Our target is the hydrogenase maturation factor HypA, from the PVC group.

Target sequence: MHELSLMNNLLTDAIAAANGAPLRALKVRVGPLSGVVIESLQFAFDALTPGTPAEGARLDIEETAPLFHCPHCQTSYTTPVGNYQCPACLATDGELRGGCELDLISIEVPDHV

Starting antibody Fv, with VH and VL each numbered sequentially: VH: QVQLVQSGAEVKKPGASVKVSCKASGYTFDDYTIHWVRQAPGQGLEWMGYINPYNDYTKYAQNFQDRVTMTRDTSISTAYMELSRLRSDDTAVYYCARNDMRLYSLNLPYYWGQGTTVTVSS VL: DIVMSQSPSSLSASVGDRVTITCKSSQSLFSLLLQKYNLAWYQQKPGKSPKLLIYWASTRESGVPDRFSGSGSGTDFTLTISSLQPEDFATYYCQQTSSGATFGQGTKLEIK

This is the structural model for those sequences.
């Protein structure tokens, strides 16, 4: 499962950042253009964390929106997935600036780490 | 010094419930899981479940899922295990045990309480 | 729940003997995330709480004599005591730590 490999990488980074402490929570940012199915990411988290420092940790998912830059108007815009037109000039050559995220934003560990 | 001190021995009749306490000291209570493990006379160790005191998350062994409740009171650093609908084969020593952070918060009972004898007889 | 099966249930041996205890799990204990096997071994003497000997299948806990060794992978694991000492007569348990903390039924090691 694609999300299993992605979550494995996120958890590996989180456990390394925790430096031997147990994880209480992770916050992950996910864009609509990342190709990630949120339910599958949650399933992967639940499958990987037992028997590890992340067992019982809370997964917090922050969803973002697509963000484009119009090279003609020099402005940023957001639009529904599947419609890439600049709302001002209707150009279809907008540059993607956001919405593909799959990032570990923060972790929570016990106070004395 | 990590210390887990359990409540005293109990004698119960079949059909009753028992609630065993486990008072922790020498560490930050919320940081570590508490496991409950029992051992019937002359028998092996039987894992019953654990509680994470930080968020009250519990995981129970399937054999106990419908009869066991694990709770905690963080203000007094105490975990509890309650077993209901007791029967004679629940006669055992009941242990609480804390995991060890060095081992990446494993499901690994490491520091053990002294045990609480529960006898179920008519 | 992951079922743990130990063999043998009991064993008689003399001081100086090499003994081997086996443990099988109903499913793989390999953690993809940790790249370790979630398997531990305990020693328990009468009236005492269990003492950790081995974790991650083969890593000896601090203070445990080097005559104790663990091996195995997947679902099949072994505890070996290379030269029994009088203090080694006890009951030994394997335990999985992949999902909960279930124990094998135990192996009682007795003086022959």
């Amino acid at each position: 499962m694609h999300e299993l490999s992605l979550m494995n990488n996120l958890l590996t980074d989180a456990i390394a950042a925790a430096n031997g402490a147990p994880l209480r929570a992770l916050k992950v940012r996910v864009g609509p253009l990342s190709g990630v199915v949120i339910e599958s990411l949650q399933f992967a988290f639940d499958a990987l964390t037992p028997g590890t420092p992340a067992e019982g940790a809370r997964l917090d998912i922050e969803e973002t929106a697509p963000l484009f830059h119009c090279p003609h108007c020099q402005t940023s815009y957001t639009t529904p997935v599947g419609n890439y037109q600049c709302p001002a000039c209707l150009a279809t050559d907008g540059e993607l600036r956001g919405g593909c995220e799959l990032d570990l934003i923060s972790i929570e560990v016990p106070d004395h780490v | 010094q990590v210390q887990l001190v359990q409540s005293g021995a109990e004698v119960k009749k079949p059909g009753a419930s028992v609630k065993v306490s486990c008072k922790a000291s020498g560490y930050t209570f919320d940081d570590y899981t508490i496991h409950w493990v029992r051992q019937a006379p002359g028998q092996g160790l039987e894992w019953m479940g654990y509680i994470n005191p930080y968020n009250d998350y519990t995981k129970y062994a399937q054999n106990f899922q419908d009869r066991v409740t694990m709770t905690r009171d963080t203000s007094i650093s105490t975990a509890y295990m309650e077993l209901s609908r007791l029967r004679s084969d629940d006669t055992a020593v009941y242990y609480c045990a804390r995991n060890d952070m060095r081992l990446y918060s494993l499901n690994l009972p490491y520091y053990w309480g002294q045990g609480t004898t529960v006898t179920v007889s008519s | 729940d992951i079922v743990m099966s130990q063999s043998p249930s009991s064993l008689s041996a003399s001081v100086g003997d090499r003994v081997t205890i086996t443990c099988k799990s109903s499913q793989s204990l390999f953690s993809l995330l940790l790249q370790k096997y979630n398997l531990a071994w305990y020693q328990q003497k009468p009236g005492k709480s269990p003492k950790l000997l081995i974790y991650w299948a083969s890593t000896r806990e601090s203070g445990v004599p080097d005559r104790f060794s663990g091996s195995g992978s997947g679902t099949d694991f072994t505890l070996t005591i290379s030269s029994l000492q009088p203090e080694d007569f006890a009951t030994y348990y394997c335990q999985q730590t992949s999902s909960g903390a279930t124990f094998g039924q135990g192996t009682k090691l007795e003086i022959k």

Every structure and every effect on binding here is computed, and none is measured.

We begin with VH Y104→D, in CDR-H3, where the tyrosine lies against target loop residues G20 and P53. Predicted binding is essentially unchanged, so the starting design remains our baseline. The aspartate only grazes those residues, which suggests that the ring's packing contributes little.

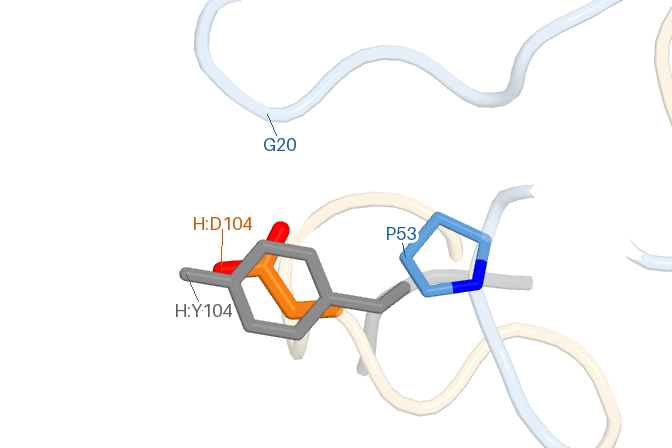
VH Y104→D beside target G20 and P53, with the old side chain in gray, the new one in orange and the target's residues in blue. In every panel, a dashed line is a polar contact in that particular model; the discussion ignores those that don't recur across predictions.

Round two pairs VH Y104→Q with VL N38→L, in CDR-L1. The tyrosine again starts against G20 and P53, while the asparagine hydrogen-bonds to the backbone of target G51. Predicted binding is much stronger, and both mutations enter the baseline. The glutamine keeps the P53 contact, and the leucine rests on G51. Glycine leaves its backbone accessible, and covering it with leucine may cost less than stripping water from an asparagine, though we cannot separate the two mutations.

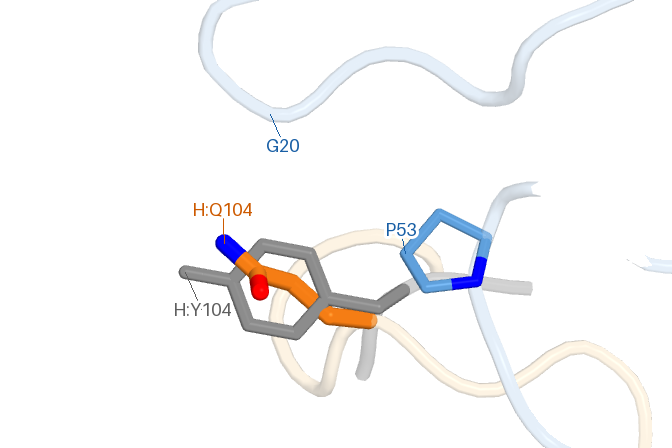
VH Y104→Q with target G20 and P53.

Next comes VH S105→R, at a CDR-H3 serine that just brushes target G51. This variant is inferior by the score, and we keep the serine. The arginine reaches target P53, but VH Q104 loses its contact there and VH L106 leaves target E55. Although VH Y57 gains contact with target G56, the long side chain seems to disturb its neighbors more than it helps.

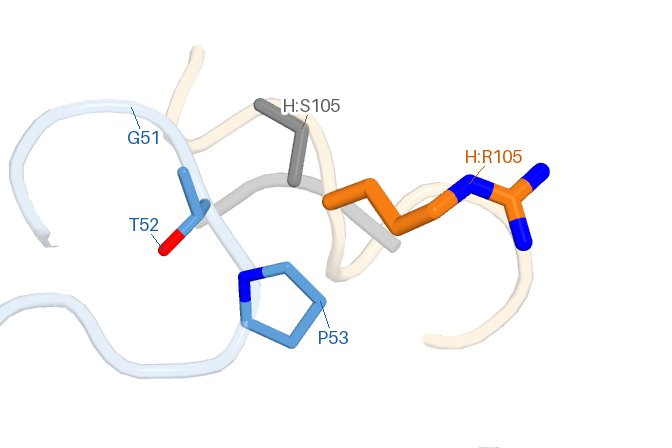
VH S105→R with target G51, T52 and P53.

Round four takes us to CDR-H1 for VH T28→W. The threonine has no lasting contact with the target. Predicted binding is stronger, so the tryptophan joins the baseline. It lies against target loop residue H112, which also gains a hydrogen bond from VH D31. Here we can credit a single mutation. The large ring probably spans a gap that threonine cannot, and may steady the histidine for that bond.

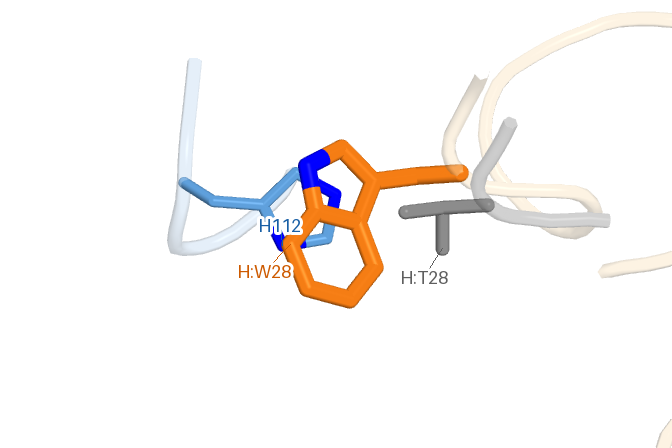
VH T28→W with target H112.

In round five, VH W28→T comes with VH M101→Y. The tryptophan covers target H112, and the CDR-H3 methionine touches target P22 and P53. By the score the pair is inferior, and the baseline stands. The threonine only skims target H112 and V113, and the bond from VH D31 to H112 disappears. The tyrosine retains P22 alone, while VH Y32 picks up V113. Undoing the previous round could explain the decline, so the effect of the new tyrosine is uncertain.

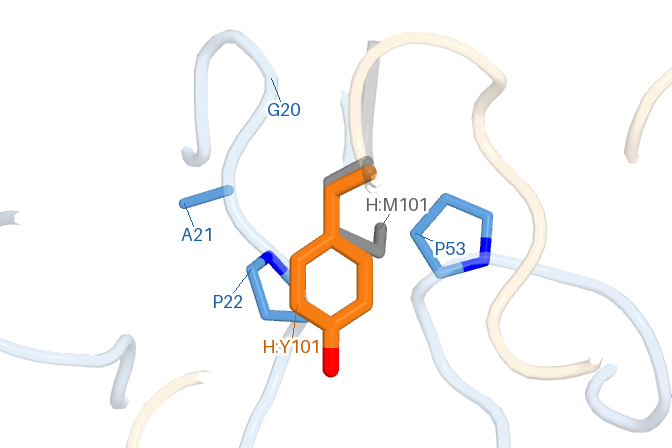
VH M101→Y with target G20, A21, P22 and P53.

Now we combine VH M101→Y with VH D31→Y. The methionine sits on its two target prolines, and the aspartate forms a salt bridge with target R24, touches target P110 and H112, and hydrogen-bonds to the latter. Predicted binding is much weaker, and neither mutation is kept. The modelled complex is too uncertain for us to read new contacts. Losing the charge pair while adding two bulky rings is a plausible cause, but only a guess.

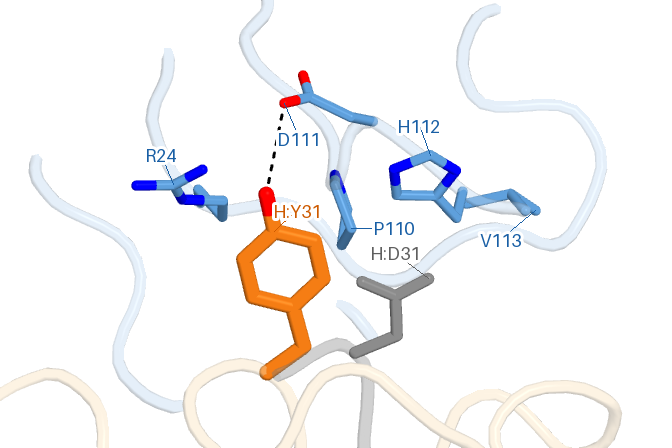
VH D31→Y with target R24, P110, D111, H112 and V113.

Round seven brings VH S105→N and VL L38→E. Both positions face target G51, the serine touching lightly and the leucine closely. The result is inferior by the score, so we leave it aside. The asparagine adds a hydrogen bond to the G51 backbone, and both new side chains lie against that residue. The contacts alone do not explain the loss, although burying glutamate's charge without a partner could.

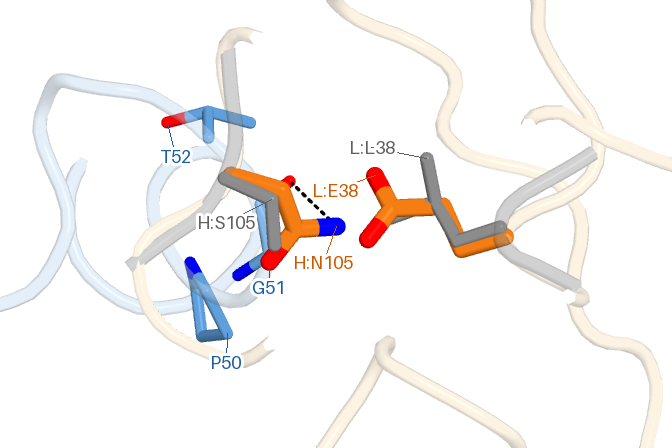
VL L38→E and VH S105→N with target P50, G51 and T52.

For round eight, consider VH T33→Y with VH L106→V. The CDR-H1 threonine makes no regular contact, while the CDR-H3 leucine leans on target loop residue E55. This design is superior by the score, and we carry both mutations forward. The tyrosine hydrogen-bonds to the E55 backbone, and the valine preserves the packing. VH D31 also gains target P22, while the backbone bond from VH D30 to target R24 goes. Tyrosine's longer reach may be the benefit, but the valine could contribute too.

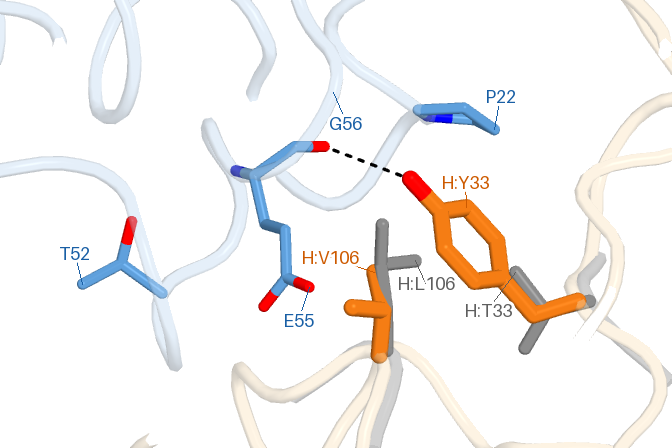
VH L106→V and VH T33→Y with target P22, T52, E55 and G56.

We move to VH Y33→F and VH Y54→R. The first tyrosine bonds to the target's E55 backbone. The second, in CDR-H2, lies along target R24 and hydrogen-bonds to target E108, both strand residues. Predicted binding is weaker, so both tyrosines stay. Phenylalanine, lacking the hydroxyl, hardly reaches E55, and VH D31 loses target P22. The arginine still meets R24, but brings positive charges together. That repulsion and the missing hydrogen bonds are all plausible costs.

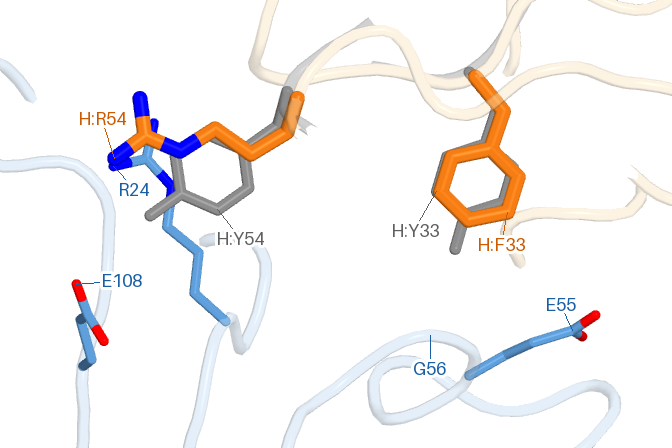
VH Y54→R and VH Y33→F with target R24, E55, G56 and E108.

Round ten is VH V106→N, replacing the valine that rests on target E55. The two designs are about level by the score, and the baseline holds. The asparagine makes only glancing contact with target T52, P53 and E55, so close packing here appears dispensable.

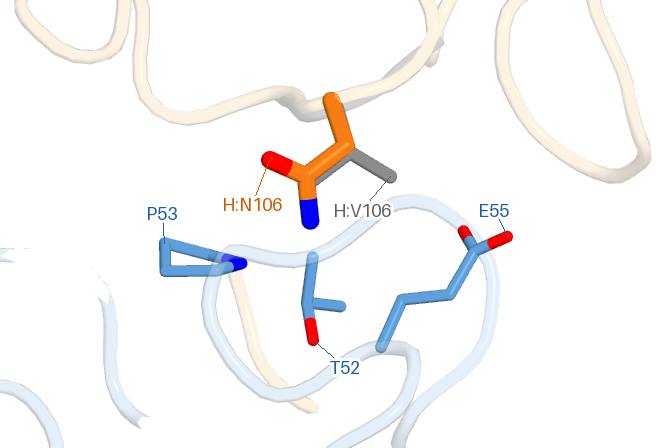
VH V106→N with target T52, P53 and E55.

Then we have VH Y54→M with VL L38→I. The tyrosine engages target R24 and E108, and the leucine covers target G51. The variant is far inferior by the score and is dropped. Methionine stays against R24 without bonding to E108, and isoleucine scarcely meets G51. Contacts shift elsewhere too: VH N55 and Y57 gain hydrogen bonds, but VH M101 and Q104 both leave target P53. The lost hydroxyl, isoleucine's different branching, or both may alter how the antibody sits.

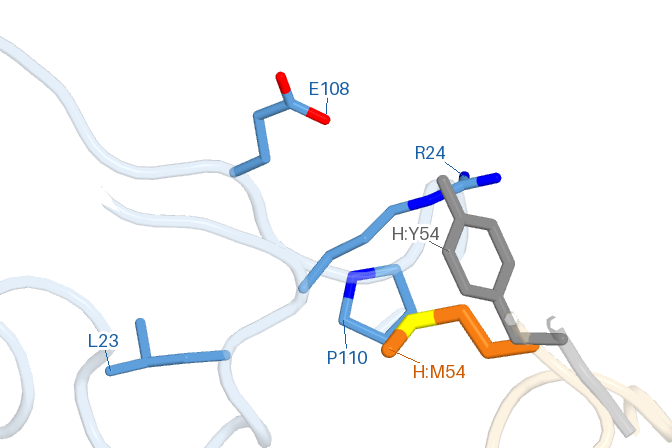
VH Y54→M with target L23, R24, E108 and P110.

Round twelve joins VH D31→G to VL L32→H. The aspartate contacts target P22, R24, P110 and H112, and the CDR-L1 leucine meets target helix residue L48. We get much weaker predicted binding and retain the baseline. Glycine offers neither the salt bridge nor the hydrogen bond, while histidine only brushes target N8 and L48. A charged anchor and a hydrophobic contact vanish together, and either loss could matter.

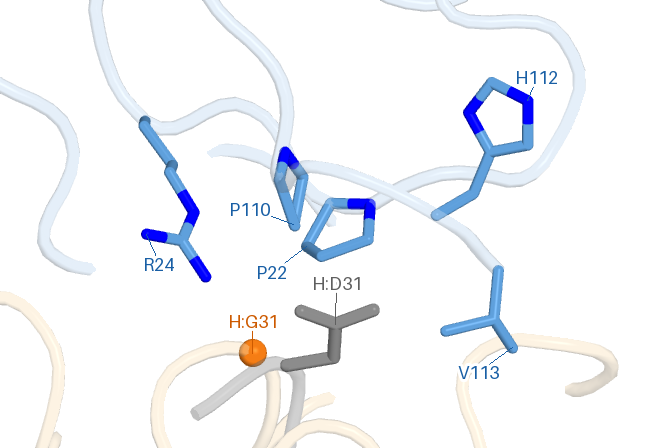
VH D31→G with target P22, R24, P110, H112 and V113.

In round thirteen, VH Y54→V accompanies VH Q104→L. The tyrosine spans target R24 and E108, and the glutamine touches target P53. Predicted binding comes out much weaker, so neither is adopted. Valine keeps R24 and leucine keeps P53, but the E108 bond is gone and VH D31 loses target P22. Since position 104 accepts other changes, I suspect position 54, although no round alters it alone.

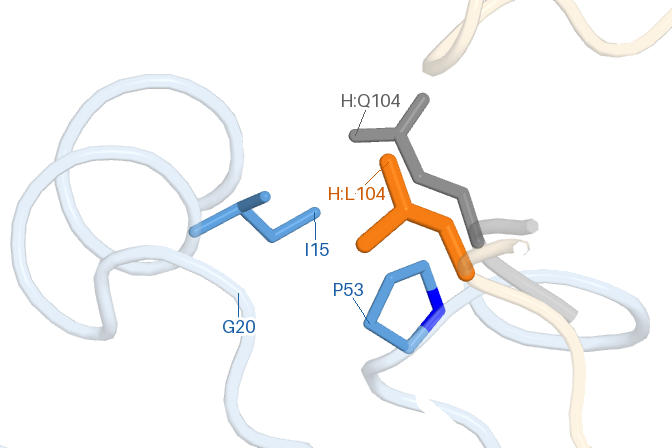
VH Q104→L with target I15, G20 and P53.

Round fourteen makes VH W28→T and VH D31→Y. Both old residues contact target H112, and the aspartate also pairs with target R24. This combination is inferior by the score, leaving the baseline in place. Threonine still touches H112, tyrosine spreads over target A21, P22, P110 and V113, and VH D30 regains its backbone bond to R24. Apparently these contacts cannot make up for losing the tryptophan ring and the aspartate's polar interactions together.

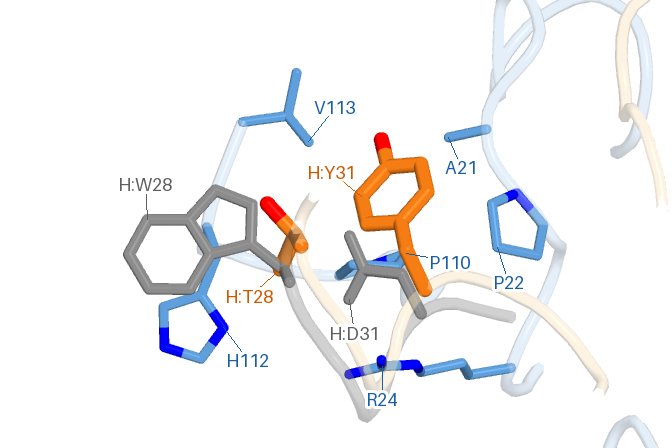
VH D31→Y and VH W28→T with target A21, P22, R24, P110, H112 and V113.

Now take VH Y33→K with VL S98→A. The tyrosine bonds to the target's E55 backbone, while the CDR-L3 serine grazes target P50 and G51. Predicted binding is about the same, and we keep the baseline. Lysine forms a salt bridge with E55, alanine remains peripheral, and VH V106 gains target T52. One polar link to E55 may simply substitute for another.

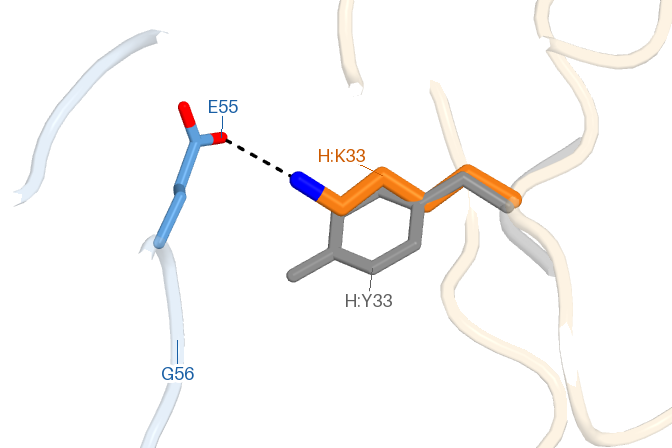
VH Y33→K with target E55 and G56.

The highest-ranked variant in the series is therefore the one from round eight, carrying VH T28→W, T33→Y, Y104→Q and L106→V, plus VL N38→L. Its predicted binding is much stronger than the starting design's, and its interface is modelled with confidence.

Its sequence: VH: QVQLVQSGAEVKKPGASVKVSCKASGYWFDDYYIHWVRQAPGQGLEWMGYINPYNDYTKYAQNFQDRVTMTRDTSISTAYMELSRLRSDDTAVYYCARNDMRLQSVNLPYYWGQGTTVTVSS VL: DIVMSQSPSSLSASVGDRVTITCKSSQSLFSLLLQKYLLAWYQQKPGKSPKLLIYWASTRESGVPDRFSGSGSGTDFTLTISSLQPEDFATYYCQQTSSGATFGQGTKLEIK

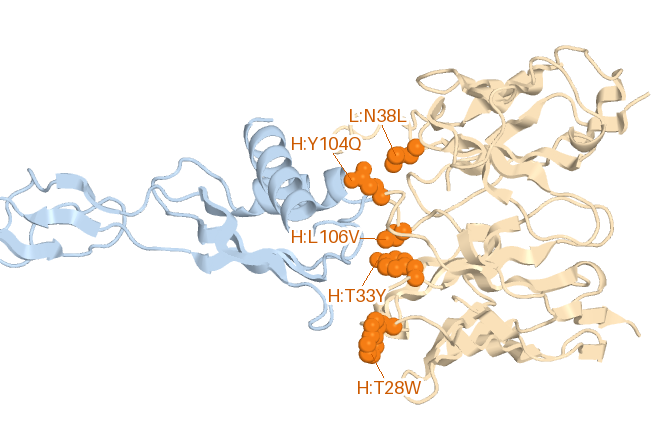
The whole final complex, with the target pale blue, the binder pale orange and side chains that differ from the start as orange spheres.

So what does HypA want from a binder? Around target R24, the predictions favor an acidic side chain at VH 31 and a tyrosine at VH 54 that can also bond to target E108. They favor a large aromatic at VH 28 against target H112, the only gain we can assign to one mutation. Target E55 takes polar partners: VH Y50, VH N107, and tyrosine or apparently lysine at VH 33. Leucines at VL 32, 33, 34 and 38 cover the target's helical patch and its loop from G51 to P53, with VH M101 and Q104 also on that proline.

VH 104 and 106 appear to allow some variety. The predictions discourage arginine at VH 105 and, on the less certain evidence of paired mutations, replacing VH D31 or Y54, placing positive charge beside target R24, or putting glutamate or isoleucine at VL 38.